A tryptophan in the N-terminal loop is the landmark of this site on the target, a (2Fe-2S) ferredoxin domain-containing protein. The structures and binding effects described here are computed predictions, not experimental findings.

Target: MKTYNTPWSTGSIFICSKCGGSFDNPEMAEKLKTELRIHLKDQDGNKKIRVMVSGCLNVCIDNEQAVVYQPVSGVTETFTIGSNLEENIQEMKGILGKKLESV

Starting minibinder, 87 residues: MKQVELNGRWYEVDANSSDDFSEKVLALIKANGVELDPNRSIHFVPFYVRDGDDEYFAIAAINLRIDSAAIEFFASEEEAFAELENY

Backbone model:
Amino acid sequence: MKTYNTPWSTGSIFICSKCGGSFDNPEMAEKLKTELRIHLKDQDGNKKIRVMVSGCLNVCIDNEQAVVYQPVSGVTETFTIGSNLEENIQEMKGILGKKLESV
Amino acid sequence: MKQVELNGRWYEVDANSSDDFSEKVLALIKANGVELDPNRSIHFVPFYVRDGDDEYFAIAAINLRIDSAAIEFFASEEEAFAELENY
Repeated sequence: MKTYNTPWSTGSIFICSKCGGSFDNPEMAEKLKTELRIHLKDQDGNKKIRVMVSGCLNVCIDNEQAVVYQPVSGVTETFTIGSNLEENIQEMKGILGKKLESV
Repeated sequence: MKQVELNGRWYEVDANSSDDFSEKVLALIKANGVELDPNRSIHFVPFYVRDGDDEYFAIAAINLRIDSAAIEFFASEEEAFAELENY
């Protein structure tokens, strides 16, 4: 079996598909992925950061959405954001902006 | 029932959710001797999925740092690789 190099240059976002079930928004991860990919494309960042929906990230906190930022080089960042879609979109846009500014 | 093709061999995957499917596919990839470089955080593993008469192509983005996978589905192998090359 053959693996491939990642085409994005800065890193990737993994959004847990399971967390939304704990706060009555099972589609949270997919909605975030869609909105953040649109945002990245508008910022010419879609080739730098890939936003993906993943399986369990082993961070199980009720009413919080687990997210991992995996840089191409550097330390893996595991964190949570809230349970409100609009607030999460804005918070993630800020996080992505900082990543795009940092090399 | 979904079937997954890895290394020329088909496996049955009885998954109850997308999260369960990702976990089972990751386990299959690890068990089948795929050479994953421990110094790389992300590996892309392409595979076929069969669901009845429907066949789809998929790519697993395996994150070794958190032992998790994100799986994306594509209508064809050509669409999947075009997306990777156009990123």

The binder's third strand runs along the target loop that holds Tyr4 and that tryptophan, Trp8. Its fourth and fifth strands cover target Phe14 and Met52, while its glutamates meet target Arg37 and Arg50. Each candidate makes replacements in the template, the best binder so far.

Is it bad news for binding to put leucine in place of Lys2 and aspartate in place of both Ile66 and Asn86?

Result: Yes, the prediction is far worse, and the template stays. No reliable bound structure emerges. Binder loop residue Ile66 normally rests against target Val68, where a charge is plausibly unwelcome, though the other replacements may contribute.

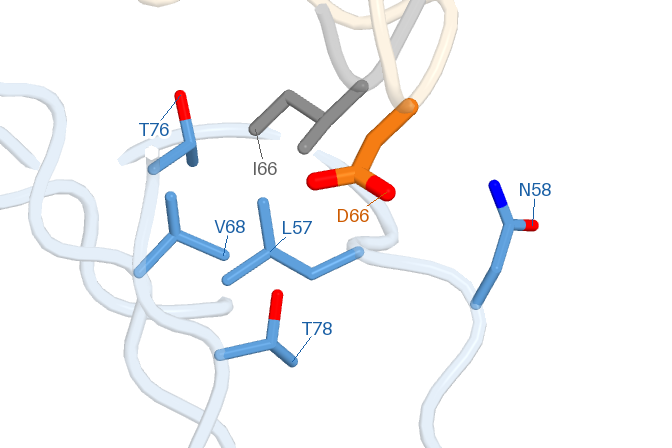
Aspartate (orange) in place of Ile66 (gray), with target Leu57, Val68 and Thr76 in blue. In every panel, a dashed line is a polar contact in that particular model; only those that persist from model to model count as bonds in the text.

How would aspartate in place of Ser22, phenylalanine in place of Pro46, tyrosine in place of Arg65 and glycine in place of Ala70 change the interaction?

Result: Predicted binding hardly changes, so the template stays. Glycine gives up alanine's packing against target Phe14, Met52 and Ser54, and Tyr65 only grazes target Gln70 and Thr76. Phe46 adds a backbone hydrogen bond to target Lys2, so gains may offset losses.

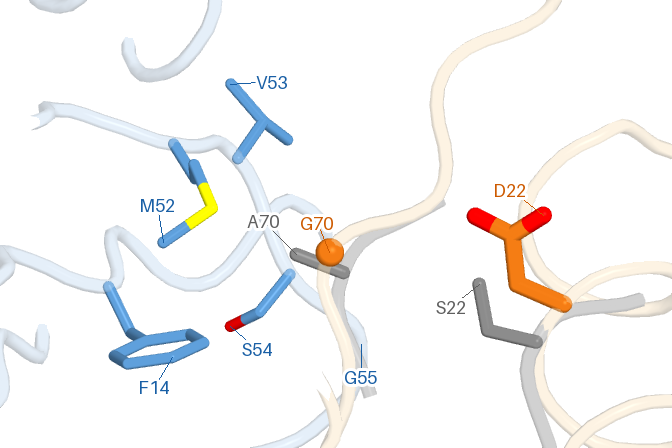
Glycine in place of Ala70 and aspartate in place of Ser22, with target Phe14, Met52 and Gly55.

Should we expect proline in place of Ser41 and asparagine in place of Tyr87 to boost binding?

Result: Yes, a boost is predicted, and this becomes the template. At the binder's C terminus, Asn87 gives up tyrosine's contacts with target Pro7 and Trp8, keeps the hydrogen bond to target Arg50 and adds one to the backbone of target Asn46. A compact amide may suit this polar spot. Loop residue Pro41 still touches target Gln70, without serine's hydrogen bond. Either replacement could be responsible.

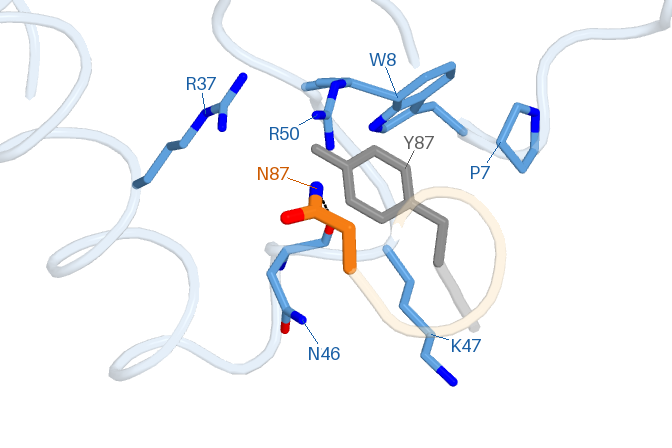
Asparagine in place of Tyr87, with target Trp8, Asn46 and Arg50.

With asparagine in place of Ser22, aspartate in place of Glu35 and leucine in place of Phe44, would the binder hold on more firmly?

Result: Yes, far more firmly in the model, and all three are carried forward. On the third strand, Leu44 keeps phenylalanine's contacts with target Tyr4, Thr6 and Trp8 and trades Pro7 for Asn5. It also makes a backbone hydrogen bond to Tyr4, as the starting design does. The smaller side chain may let the target loop settle closer. Binder positions 22 and 35 remain marginal, although their contribution cannot be excluded.

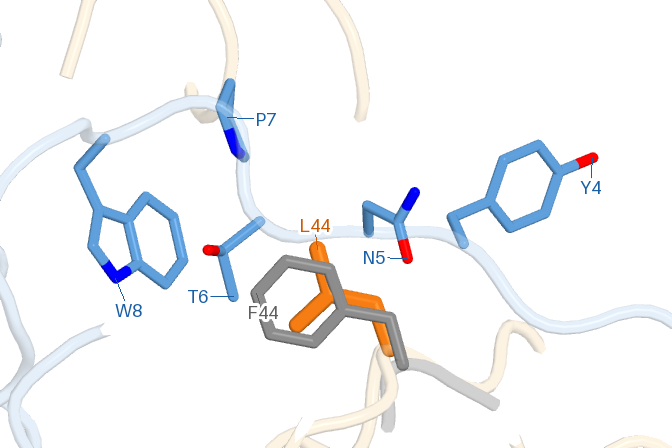
Leucine in place of Phe44, with target Tyr4 through Trp8.

Would aspartate in place of Glu23, glutamate in place of His43, threonine in place of Ser68 and tyrosine in place of Asn87 make binding worse or better?

Result: Worse, by prediction, and none is kept. The shorter Asp23, on the first helix, loses the salt bridge to target Lys18. Tyr87 returns to target Pro7 and Trp8 but forfeits hydrogen bonds to the target backbone at Asn46 and Ile49. These losses may outweigh the new contacts at binder positions 43 and 68.

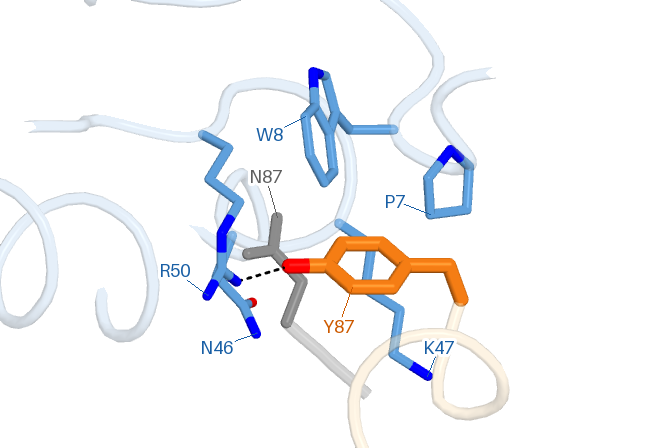
Tyrosine in place of Asn87, with target Trp8, Asn46 and Arg50, the old binder overlaid on the new pose.

Does binding survive intact with leucine in place of Asn22, glutamine in place of Arg40 and histidine in place of Ala69?

Result: No, it is predicted to weaken greatly, and the template stands. Loop residue Gln40 only brushes target Asn5, which the longer arginine lies against, and Leu22 loses a faint contact with target Ser54 and Gly55. His69 retains the backbone hydrogen bond to target Gly55. These modest changes do not fully explain the drop.

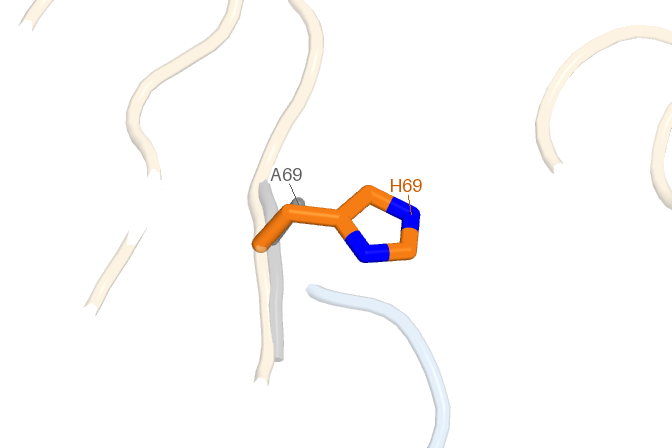
Histidine in place of Ala69, with no target residue near enough to draw.

Is it bad news to have glutamine in place of both Leu6 and Arg40, and valine in place of Glu83?

Result: Yes, modelled binding declines, so the template stays. Glu83, on the second helix, forms salt bridges with target Arg37 and Arg50. Valine still touches Arg50 but cannot balance its charge, a plausible cost. Gln40 again loosens the contact with target Asn5 and may share the blame.

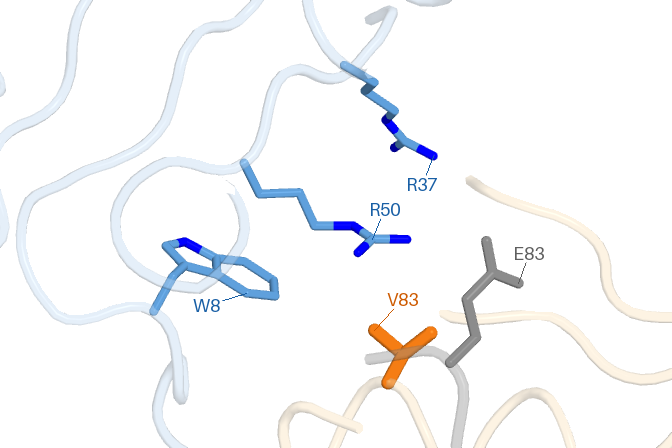
Valine in place of Glu83, with target Trp8, Arg37 and Arg50.

How would tyrosine in place of Ile29, tryptophan in place of Gly33, glutamate in place of Arg65 and arginine in place of Asn87 change the interaction?

Result: They are predicted to weaken it sharply and are dropped. Arg87 loses asparagine's hydrogen bonds to target Asn46, Ile49 and Arg50, perhaps repelled by target Lys47 and Arg50. Glu65 shifts a hydrogen bond from target Gly74 to Thr76, and both new aromatic rings touch target Met1. The individual effects cannot be separated.

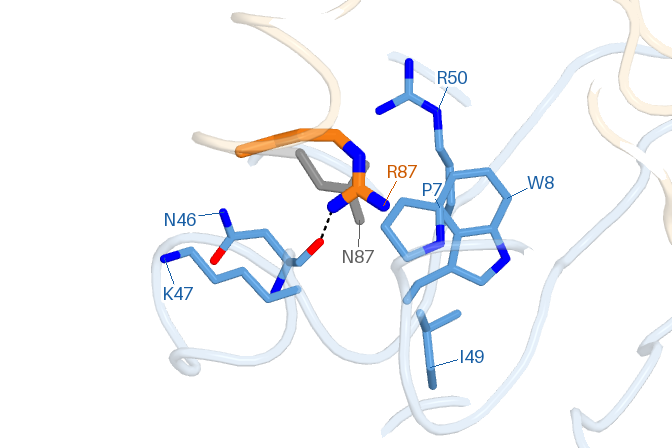
Arginine in place of Asn87, with target Asn46, Lys47 and Arg50.

Should we expect a boost from lysine in place of Leu6, phenylalanine in place of Leu44, aspartate in place of Asn63 and methionine in place of Leu84?

Result: No, expect a steep decline, leaving the template unchanged. Phe44 loses leucine's contacts with target Tyr4 and Asn5, backbone hydrogen bond included, which suggests that leucine fits better. Other costs are possible: Met84 loses target Arg50, and Asp63 keeps its contacts but puts a charge against target Phe14.

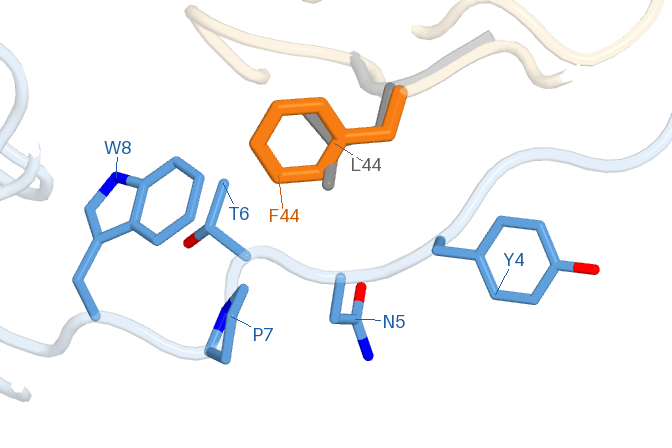
Phenylalanine in place of Leu44, with target Tyr4 through Trp8.

With glycine in place of Arg40, phenylalanine in place of Leu44 and serine in place of Ala70, would the binder grip more firmly?

Result: No, far less firmly in the model, and the template stays. Phe44 keeps the backbone bond to target Tyr4 here, but binder positions 40 and 44 both lose target Asn5. Ser70 gains a hydrogen bond to the backbone of target Val53, though burying a hydroxyl beside target Phe14 and Met52 may carry a cost.

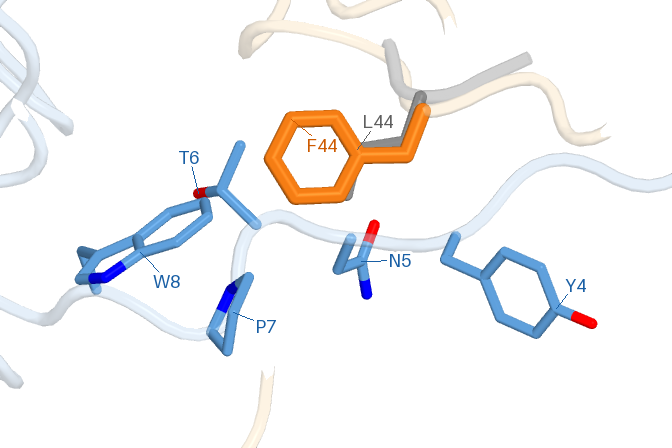
Phenylalanine in place of Leu44, with target Tyr4, Asn5 and Trp8.

Would lysine in place of Ser18, valine in place of Ile42, glutamine in place of His43 and threonine in place of Ser68 make binding worse or better?

Result: Better, by prediction, and this becomes the template. Gln43 adds a hydrogen bond to target Thr3. On the fifth strand, Thr68 keeps serine's bond to the backbone of target Cys56 and gains packing against target Phe14 and Leu57, probably through its extra methyl group. Val42 retains isoleucine's partners, and binder Lys18 makes no lasting contact. No replacement can be credited alone.

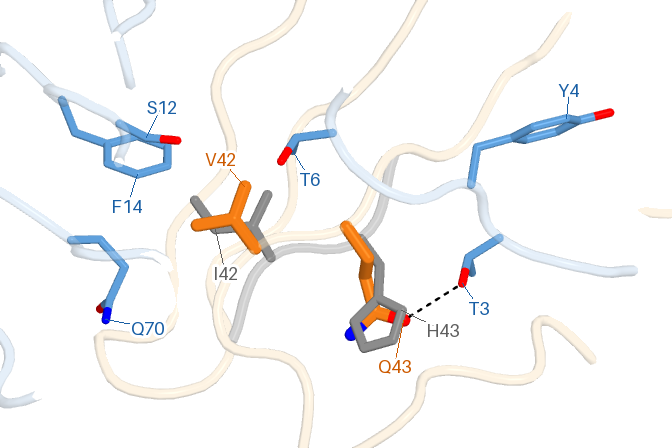
Valine in place of Ile42 and glutamine in place of His43, with target Thr3, Thr6, Phe14 and Gln70.

Does binding remain intact with methionine in place of Leu6, isoleucine in place of Val42 and tryptophan in place of Asn86?

Result: No, predicted binding falls steeply, and none is kept. At the end of the second helix, Trp86 trades a hydrogen bond with target Asn46 for contact with target Tyr4. Its neighbour Asn87 loses its bonds to target Asn46 and Arg50, suggesting that the bulky ring displaces the binder's tail. Ile42 touches the same residues as valine.

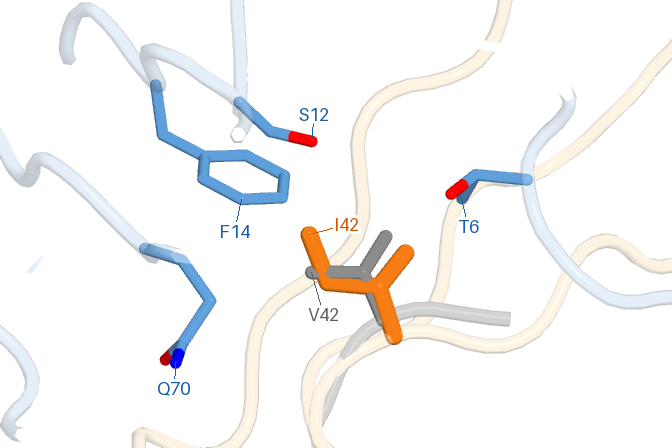
Isoleucine in place of Val42, with target Thr6, Phe14 and Gln70.

Is it bad news to put lysine in place of Asn7, isoleucine in place of Asp35 and aspartate in place of Glu85?

Result: No, the prediction is neither good nor bad, and the template stays. Binder loop positions 7 and 35 lose hydrogen bonds to the backbone of target Met1, while binder Leu6 and Asn32 gain contact with it. This end of the target seems to tolerate several arrangements.

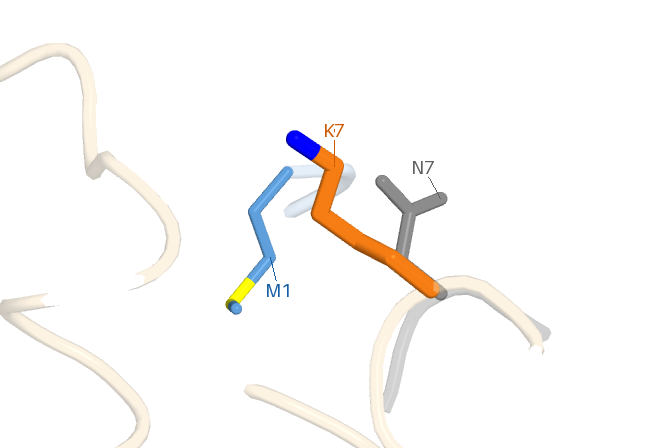
Lysine in place of Asn7, with target Met1.

How would alanine in place of Val34, lysine in place of Glu72, aspartate in place of Asn86 and isoleucine in place of Asn87 change the interaction?

Result: They are expected to weaken it greatly, so the template stands. The model cannot place this candidate reliably, leaving only the old contacts as clues. Lysine reverses a fifth-strand charge that pairs with target Arg37 and Arg50, and isoleucine lacks asparagine's hydrogen-bonding amide.

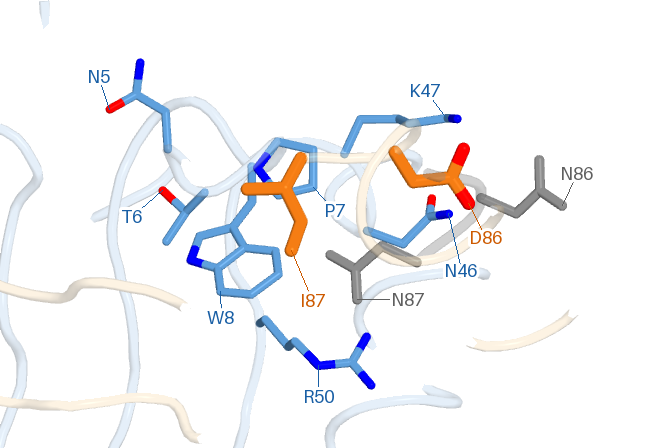
Isoleucine in place of Asn87 and aspartate in place of Asn86, overlaid on the template's pose, with target Asn46, Lys47 and Arg50.

Should we expect leucine in place of both Ala61 and Phe81 to boost binding?

Result: No, a large decline is predicted, and neither is kept. On the fourth strand, Leu61 reaches target Trp8 as well as Met52, while Leu81 still touches target Tyr4. However, binder Arg40 and Gln43 lose their hydrogen bonds to target Asn5 and Thr3. The added bulk, the missing ring or both may shift the target loop.

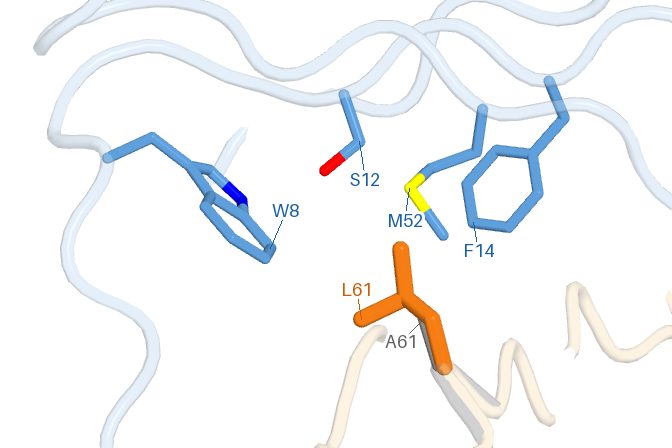
Leucine in place of Ala61, with target Trp8, Phe14 and Met52.

With isoleucine in place of both Pro41 and Leu44, tyrosine in place of Thr68 and histidine in place of Ala69, would the binder hold on more firmly?

Result: No, much less firmly by prediction, and the template stays. Tyr68 loses contact with target Phe14 and the hydrogen bond to target Cys56, while His69 loses the backbone bond to target Gly55. Large rings may pry the fifth strand away. Ile44 also loses target Asn5.

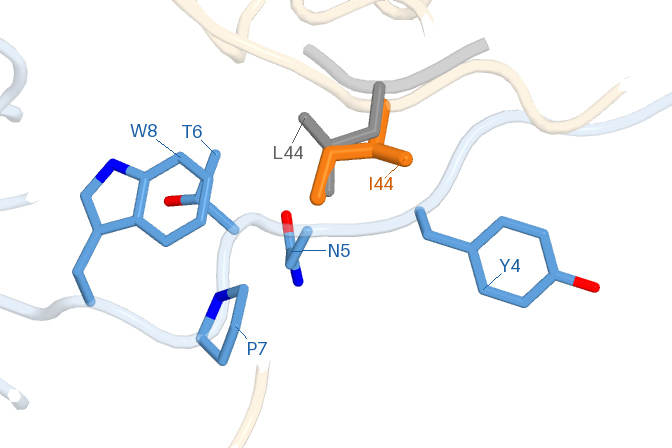
Isoleucine in place of Leu44, with target Tyr4 through Trp8.

Would lysine in place of both Asp14 and Asp53 make binding worse or better?

Result: Neither, in the model, and the template is unchanged. These binder loop positions have no persistent target contact before or after, which probably explains why reversing their charges matters so little.

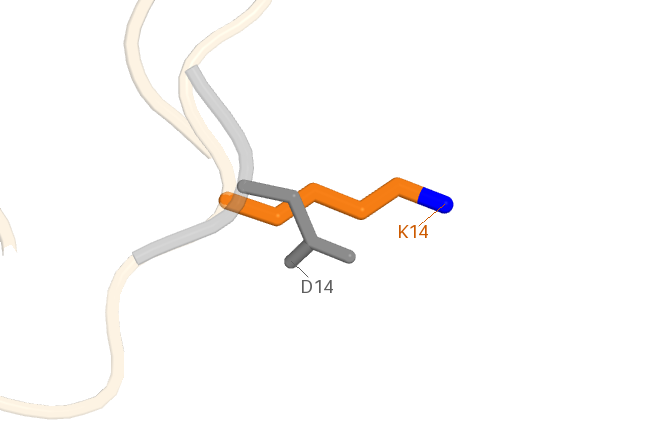
Lysine in place of Asp14, with no target residue near enough to draw.

The best design carries Lys18, Asn22, Asp35, Pro41, Val42, Gln43, Leu44, Thr68 and Asn87. It is predicted to bind far better than the starting binder, and its interface is modelled with confidence.

Final sequence: MKQVELNGRWYEVDANSKDDFNEKVLALIKANGVDLDPNRPVQLVPFYVRDGDDEYFAIAAINLRIDTAAIEFFASEEEAFAELENN

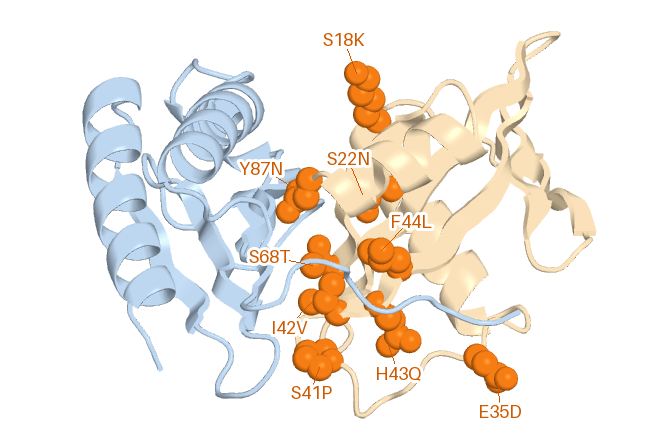
The final complex, with the target pale blue, the binder pale orange and the replaced side chains as orange spheres.

The predictions favor a binder whose third strand follows the target's N-terminal loop, with leucine at 44 rather than phenylalanine, Arg40 against target Asn5 and Gln43 bonded to target Thr3. Over target Phe14 and Met52, they favor compact binder side chains: Val42, Ala61, Asn63, Thr68 and Ala70, with Ala69 bonded to the target backbone. Target Arg37 and Arg50 call for glutamates at binder positions 72 and 83, and target Asn46 for small polar partners such as binder Asn86 and Asn87.

Because the replacements come in groups, these preferences are inferences. They argue against extra bulk at binder positions 61, 68, 69 and 86, positive charge facing the target's arginines, and acidic side chains against target Phe14 or Val68.